# Side-chain recognition between a nanobody and a ParE toxin

Target, the ParE toxin of a parDE type II toxin-antitoxin system from an unclassified Candidatus Kentron: MKESRVRLSEKTDESLYEIHDYLTLSGSNVDLASAFVAGLGNYMEKALSFFPGRFPLYKGNIRRAVYPKNTNYLICFEINEDSAEVFVLDVVNARRYTRYKDLM

Starting binder, a 124-residue nanobody, numbered sequentially: EVQLVESGGGVVQPGRSLRLSCAASGFYFALASMHWVRQAPGKGLEWIGNINFDGTTNYNPSLKSLVTISRDDSTNTLYLQMNSLRAEDTAIYYCARGSSLASPSPDFSYLESWGKGTLVTVSS

In silico complex, binder last:
Amino acid sequence: MKESRVRLSEKTDESLYEIHDYLTLSGSNVDLASAFVAGLGNYMEKALSFFPGRFPLYKGNIRRAVYPKNTNYLICFEINEDSAEVFVLDVVNARRYTRYKDLM
Amino acid sequence: EVQLVESGGGVVQPGRSLRLSCAASGFYFALASMHWVRQAPGKGLEWIGNINFDGTTNYNPSLKSLVTISRDDSTNTLYLQMNSLRAEDTAIYYCARGSSLASPSPDFSYLESWGKGTLVTVSS
């Protein structure tokens, strides 16, 4: 079976910084915030690099994976079959901004 | 905008050690695969090694005993430590961001962002 390269969009980079900032400010120390974001990264690599099509379509070609260690976090991505890539479009906290992003 | 700025190059005597730095901005550095590549005068690109987001390192086997790659995610800085430098280590040294979380080590097509390089000259 073919492994896919997992690439992060610029929007995803921005969202990861925002998640880190939120966790740092909401009572976690910097080390705990960094460990949480590292866990998201490890999950994205391991879960999306192998058989990413198992995750359900959400909207058009966009799929969503729920982060199992904190199910408020959703990873939105597309699969490019021709280049064997997964392109992560965003990582969002479903409680904060999912409805707002859907309206956009 | 992704920016990578190498520093620490210069003229150094054979047998000495040198540490290069790469300051990164414009992406989430702690989840990036980061690479060092060099180009000696009149030669092609030579991959030195990488460090993945989990701290795992991979090295060009011909350079493995001479180099160490490290990262400091708190300062968004990538490092290359080089020991026992020789004249053949004279090169422009580049840092580069891998295009994916687990970029394949020696394939330059998977390096999407490059710094401008820093020149290291090993000369008596």

The site spanned helices and strands of the toxin. On the helices, binder Tyr28 (CDR1) lay against target Asp13, Leu16, Tyr17 and Val37, while binder Leu31 (CDR1) and Phe53 (CDR2) covered the area around target Gly41. CDR3 ran beside a strand, pairing the backbone of Leu101 with that of target Val6. Binder Arg97 and Glu112 formed salt bridges with target Asp13 and Arg7, respectively.

None of these binders was made or assayed; all structures and outcomes were computed.

## 1. p.Gly98Ser and p.Ala102Tyr

Together, the CDR3 mutations p.Gly98Ser and p.Ala102Tyr were predicted to enhance affinity. Ser98 grazed target Arg5, where glycine had made no lasting contact, and Tyr102 added a light touch on Arg5 to alanine's on target Glu45. Binder Ser99 gained a backbone hydrogen bond with target Leu8, and binder Tyr28 reached target His20, so the benefit may have been indirect. Both mutations entered the running best.

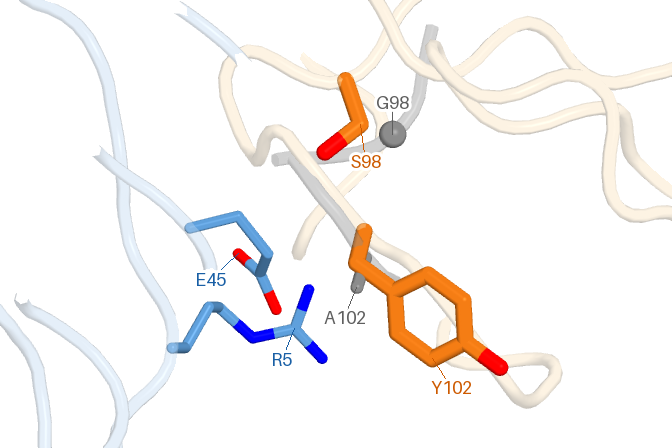
Mutations p.Gly98Ser and p.Ala102Tyr, with old side chains gray, new ones orange, and target Arg5 and Glu45 blue. Dashes in these pictures mark polar contacts in a single prediction; some don't hold up in repeat predictions, and the text doesn't count them.

## 2. p.Phe27Arg and p.Ser99Phe

Combining p.Phe27Arg and p.Ser99Phe seemed to leave modelled affinity far lower than in the running best. Phe27 had brushed target Asp13, and Ser99 had hydrogen-bonded to target Arg7 and Leu8. The variant could not be placed reliably, so crowding of the strand by phenylalanine remained a conjecture.

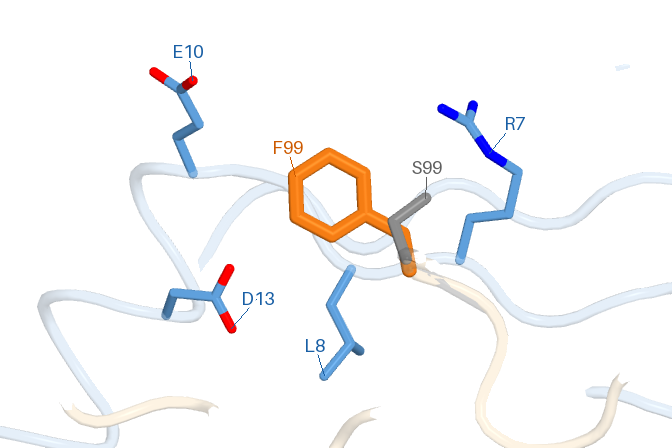
Mutation p.Ser99Phe, laid onto the earlier pose, near target Arg7 and Leu8.

## 3. p.Ser100Tyr and p.Ser103Asp

The variant with p.Ser100Tyr and p.Ser103Asp gained predicted affinity. Ser100 had engaged only target Arg5, whereas Tyr100 lay against target Arg5, Arg7 and Glu85 and hydrogen-bonded to the glutamate. A flat ring with a polar tip suits such long, charged side chains. Asp103 gave up serine's hydrogen bond to target Arg5, binder Ser99 lost its hydrogen bonds, and binder Glu112 lost its salt bridge. Both mutations were carried forward, their separate contributions unresolved.

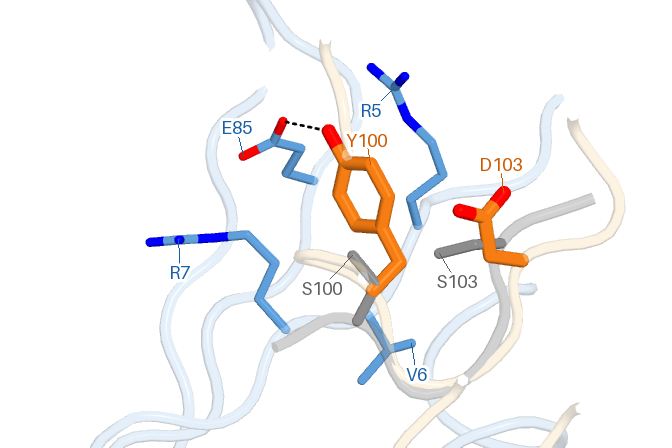
Mutations p.Ser100Tyr and p.Ser103Asp beside target Arg5, Arg7 and Glu85.

## 4. p.Tyr28Val and p.Ser99Gln

The pair p.Tyr28Val and p.Ser99Gln was computed to be strongly affinity-reducing. Tyr28 had rested on target Leu16, Tyr17 and Val37, while Ser99 had skimmed target Val6 and Arg7. No dependable complex emerged; valine may have been too short to span the helical patch.

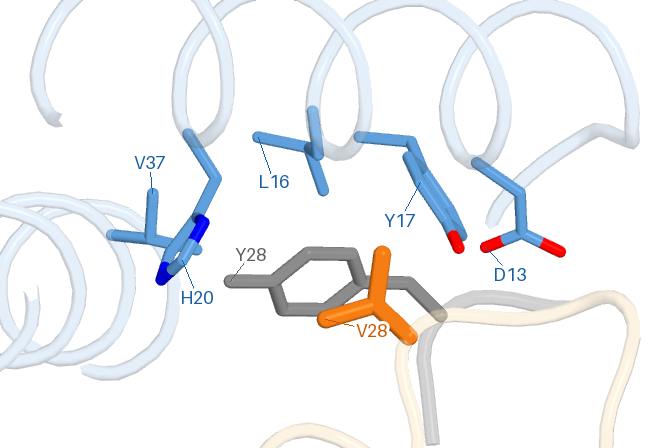
Mutation p.Tyr28Val among target Leu16, Tyr17 and Val37.

## 5. p.Tyr100Met and p.Tyr102Met

With p.Tyr100Met and p.Tyr102Met, predicted affinity came out much lower. Met100 still lay against target Arg5, Arg7 and Glu85, and Met102, like the tyrosine before it, against target Glu45. Binder Ser99 even gained packing on target Arg7. The hydrogen bond to target Glu85 disappeared, however, a plausible cost that could not be separated from the change at binder position 102.

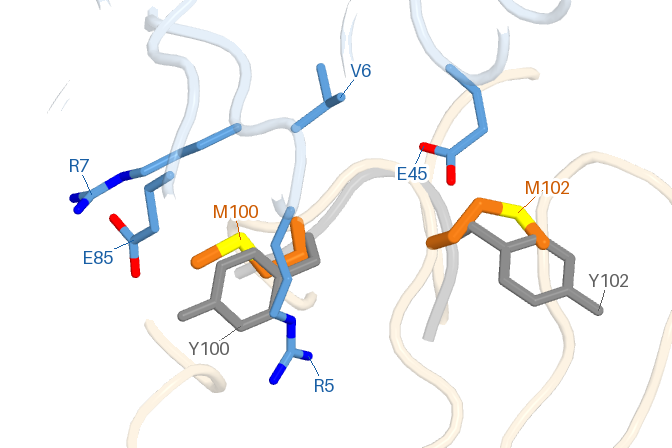
Mutations p.Tyr100Met and p.Tyr102Met with target Arg5, Arg7, Glu45 and Glu85.

## 6. p.Tyr28Ala and p.Tyr100Leu

The variant carrying p.Tyr28Ala and p.Tyr100Leu lost much of its computed affinity. It removed one ring from the target's helices and another from its strands, and its placement was uncertain. Alanine offers little packing surface, and leucine cannot replace a hydroxyl bond to target Glu85.

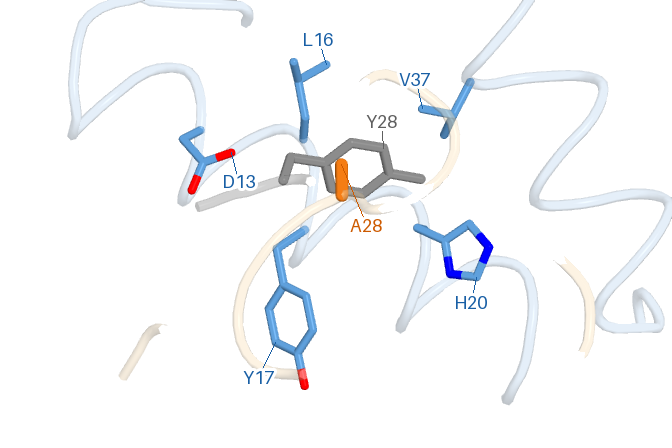
Mutation p.Tyr28Ala facing target Leu16, Tyr17 and Val37.

## 7. p.Tyr28Phe

On its own, p.Tyr28Phe was predicted to reduce affinity sharply. Phenylalanine retained the packing on target Leu16, Tyr17 and Val37 and added His20, while binder Leu101 lost touch with target Met44. The tyrosine hydroxyl apparently mattered, although these contacts did not explain so large a loss.

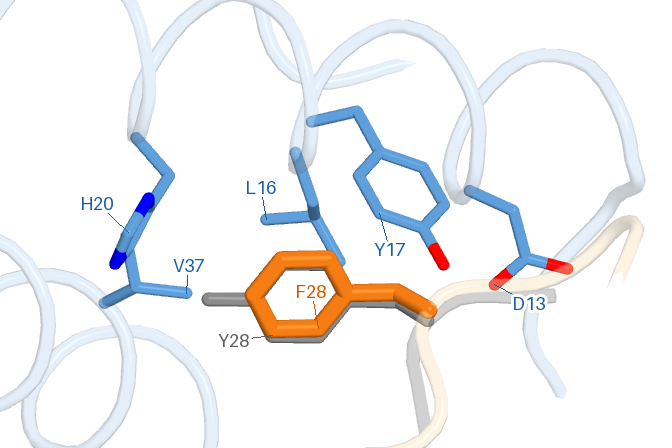
Mutation p.Tyr28Phe with target Leu16, Tyr17, His20 and Val37.

## 8. p.Tyr110Ser

The CDR3 mutation p.Tyr110Ser appeared to leave modelled affinity higher. Tyr110 had leaned on target Arg5, whereas serine made no persistent contact with the toxin. Removing the ring may have freed that arginine for other partners, but the lost contact alone did not explain the gain. Ser110 joined the running best.

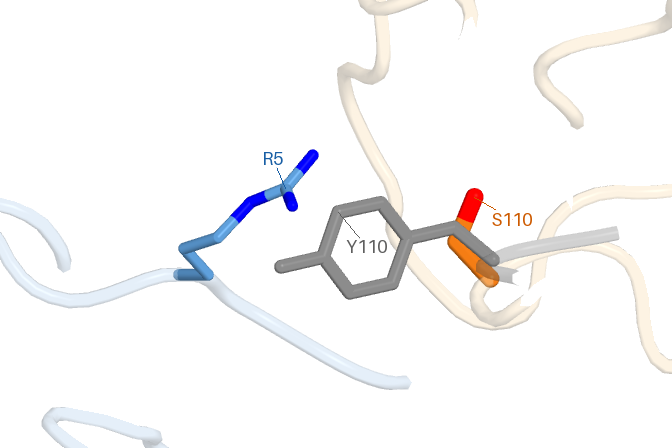
Mutation p.Tyr110Ser near target Arg5.

## 9. p.Leu101Phe

The p.Leu101Phe variant lost predicted affinity heavily. Phenylalanine kept the backbone bond to target Val6 and the packing on Val6 and Glu45, but exchanged target Met44 for Leu8 and Gly41. Binder Tyr28 also lost a backbone hydrogen bond to target Asp13 present in the running best. The larger ring may have fitted poorly between strand and helix, shifting the binder.

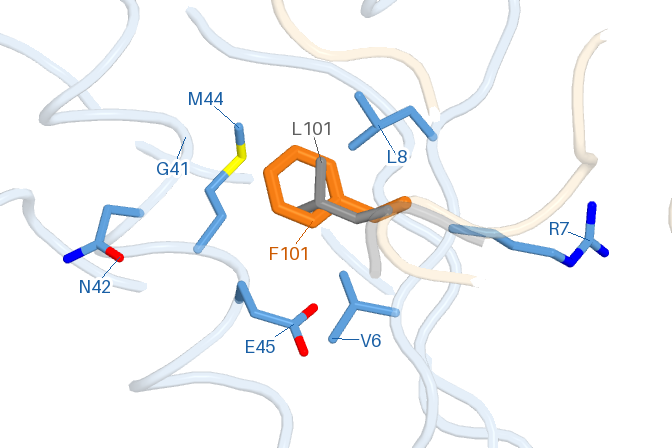
Mutation p.Leu101Phe among target Val6, Leu8, Gly41, Met44 and Glu45.

## 10. p.Phe29Trp and p.Tyr102Phe

Jointly, p.Phe29Trp and p.Tyr102Phe were a strongly affinity-reducing change in the prediction. In CDR1, Trp29 merely grazed target Tyr17, as phenylalanine had, and in CDR3, Phe102 stayed against target Glu45. Binder Tyr28 again lost its backbone bond to target Asp13. Either the added bulk or the missing hydroxyl could have been responsible.

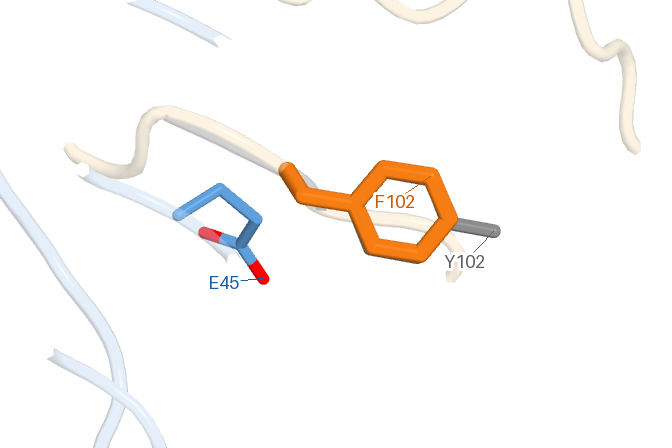
Mutation p.Tyr102Phe beside target Glu45.

## 11. p.Tyr102Gln

Introducing p.Tyr102Gln left computed affinity lower. Glutamine preserved the packing on target Glu45. Binder Leu31 gained contact with target Leu8, and binder Ser99 settled against target Arg7 and paired backbones with Leu8. These additions did not explain the decline, which suggested that tyrosine itself was useful here.

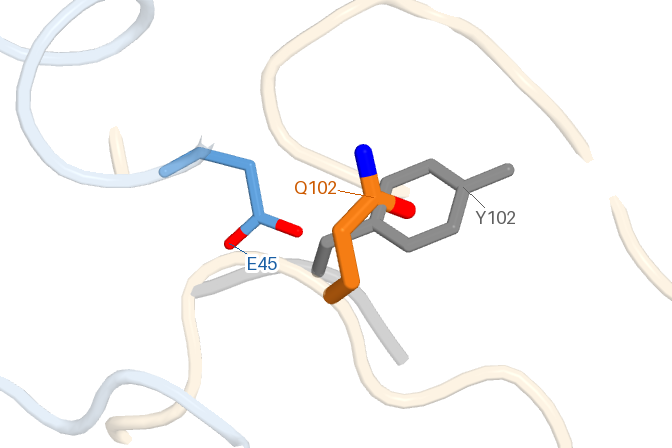
Mutation p.Tyr102Gln beside target Glu45.

## 12. p.Phe27Ser and p.Tyr100Arg

The variant with p.Phe27Ser and p.Tyr100Arg suffered a large predicted loss of affinity. Phe27 had bonded to target Tyr17 through its backbone, and Tyr100 to target Glu85 through its hydroxyl. No trustworthy arrangement was found. Arginine could in principle pair with that glutamate, but target Arg5 and Arg7 might repel it.

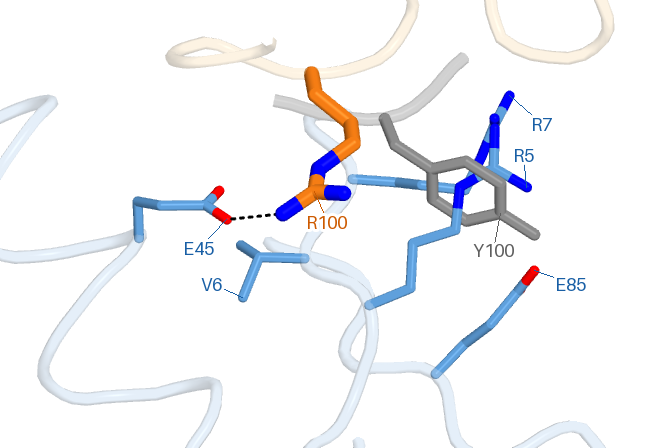
Mutation p.Tyr100Arg with target Arg5, Arg7 and Glu85.

## 13. p.Tyr28Lys and p.Tyr100Ile

The combination of p.Tyr28Lys and p.Tyr100Ile was modelled as greatly reducing affinity. Its contacts could not be assigned with confidence. In the old arrangement, lysine would have brought charge to the nonpolar target Leu16 and Val37, and isoleucine would have lacked tyrosine's hydroxyl for target Glu85.

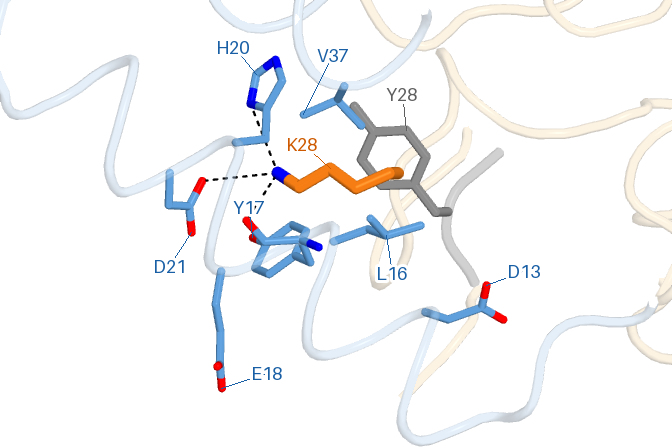
Mutation p.Tyr28Lys among target Asp13, Leu16, Tyr17 and Val37.

## 14. p.Leu31Asp and p.Phe53Ser

After p.Leu31Asp and p.Phe53Ser, expected affinity was far lower. Both original residues had covered target Gly41, with Phe53 extending over target Asn42 and Glu45. The variant had no well-defined position. Glycine leaves a helix surface exposed, and smaller polar side chains probably covered it poorly.

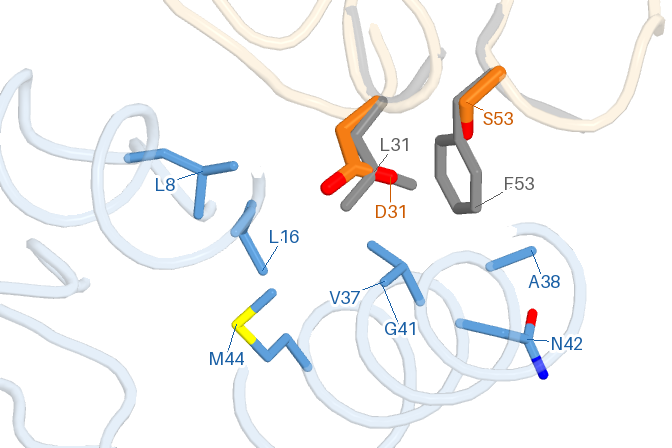
Mutations p.Leu31Asp and p.Phe53Ser, laid onto the earlier pose, near target Ala38, Gly41 and Asn42.

## 15. p.Tyr100Ser and p.Tyr102Pro

The variant bearing p.Tyr100Ser and p.Tyr102Pro lost a great deal of predicted affinity. It gave up the rings that had met target Arg5, Arg7, Glu85 and Glu45, and yielded no reliable complex. Serine has little reach, and proline might have distorted the backbone next to binder Leu101.

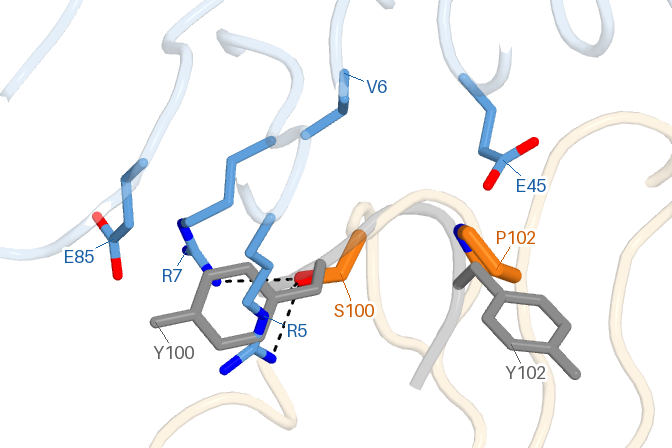
Mutations p.Tyr100Ser and p.Tyr102Pro with target Arg5, Arg7, Glu45 and Glu85.

## 16. p.Tyr28Ile

Alone, p.Tyr28Ile was computed to be strongly affinity-reducing. Tyrosine had spanned target Asp13, Leu16, Tyr17 and Val37, whereas the isoleucine variant could not be positioned securely. As with phenylalanine, hydrophobicity alone seemed insufficient at this position.

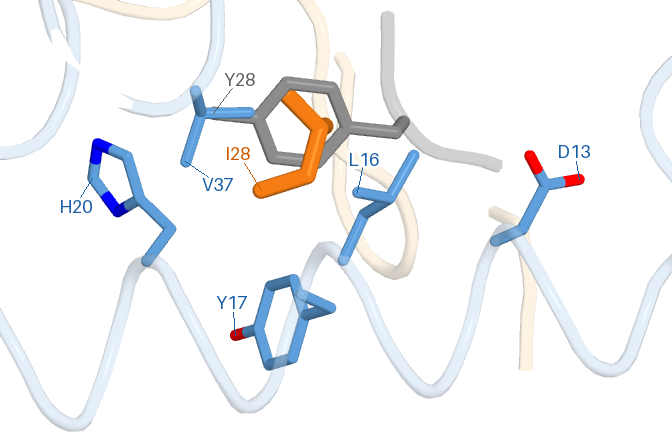
Mutation p.Tyr28Ile facing target Asp13, Leu16, Tyr17 and Val37.

## 17. p.Leu31Phe and p.Tyr102Glu

Pairing p.Leu31Phe with p.Tyr102Glu left modelled affinity much lower. The geometry of the complex was unresolved. Phenylalanine may have crowded leucine's place over target Gly41, or glutamate may have been repelled by target Glu45, where tyrosine had rested.

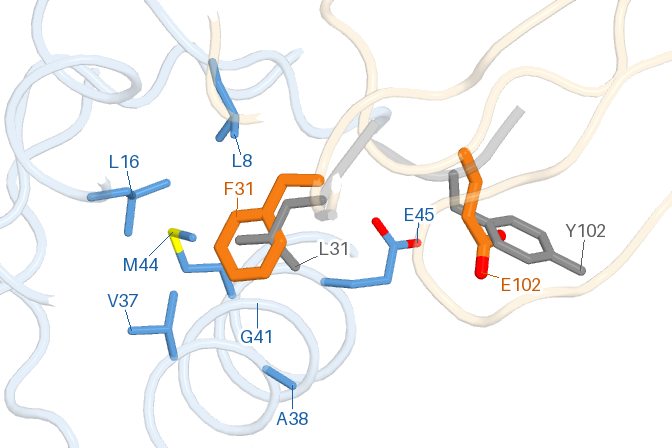
Mutations p.Leu31Phe and p.Tyr102Glu near target Gly41, Met44 and Glu45.

## 18. p.Phe27Lys and p.Tyr28Ile

The variant with p.Phe27Lys and p.Tyr28Ile lost predicted affinity steeply. The original residues had made backbone bonds to target Tyr17 and Asp13, respectively, and no credible placement was obtained for their replacements. Since p.Tyr28Ile alone had caused a large loss, little could be inferred about lysine.

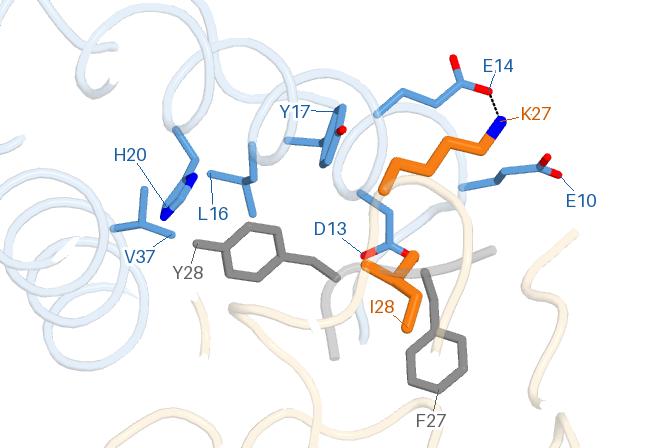
Mutations p.Phe27Lys and p.Tyr28Ile with target Asp13, Leu16 and Tyr17.

## 19. p.Ser99Tyr

The p.Ser99Tyr mutation was predicted to reduce affinity. Serine had only skimmed target Val6, Arg7 and Leu8. Tyrosine packed against Arg7, but binder Tyr100 lost its own contact with that target residue, suggesting that the neighbouring rings competed. The running best stayed unchanged.

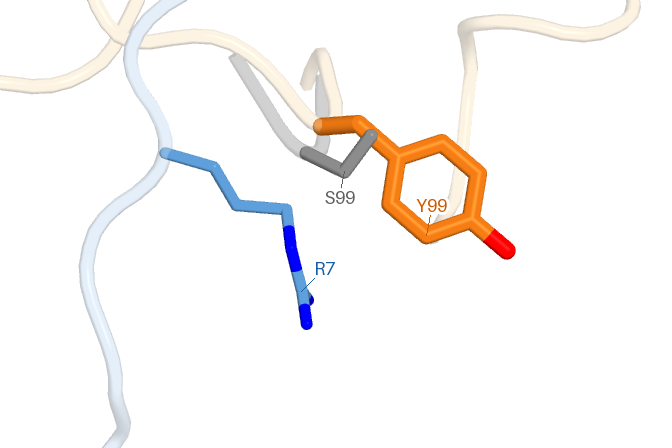
Mutation p.Ser99Tyr beside target Arg7.

## What the target favored

The best design carried p.Gly98Ser, p.Ser100Tyr, p.Ala102Tyr, p.Ser103Asp and p.Tyr110Ser. Its interface was modelled with confidence, and its predicted affinity was far above that of the starting binder. Binder Asp103, initially without a steady partner, formed a salt bridge with target Arg5 in this complex.

Final sequence: EVQLVESGGGVVQPGRSLRLSCAASGFYFALASMHWVRQAPGKGLEWIGNINFDGTTNYNPSLKSLVTISRDDSTNTLYLQMNSLRAEDTAIYYCARSSYLYDPSPDFSSLESWGKGTLVTVSS

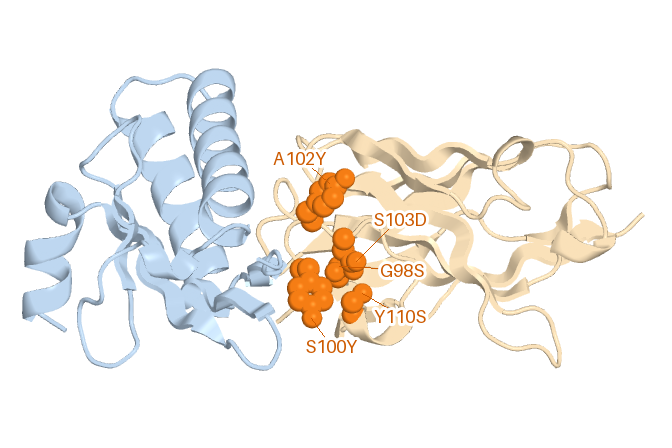
The whole final complex, with the target pale blue, the binder pale orange and side chains differing from the start as orange spheres.

On the helices, the predictions favored binder Tyr28 across target Asp13, Leu16, Tyr17 and Val37, where even phenylalanine was a poor substitute. The best design also kept Phe27 beside it, Arg97 opposite target Asp13, and hydrophobic Leu31 and Phe53 over target Gly41, although none of these was varied alone.

Along the strands, they favored binder Leu101, paired with target Val6 and reaching Met44, between two tyrosines: binder Tyr100 against target Arg5, Arg7 and Glu85, and binder Tyr102 against target Glu45. Support for binder Ser98, Tyr100 and Asp103 came only from paired mutations. Small serines were preferred to tyrosines at binder positions 99 and 110.

The predictions disfavored replacing the binder's tyrosines at 28, 100 and 102, enlarging Leu101 to phenylalanine, or making positions 31 and 53 polar together. Added contact was an unreliable guide, since several variants touched new target residues yet lost predicted affinity.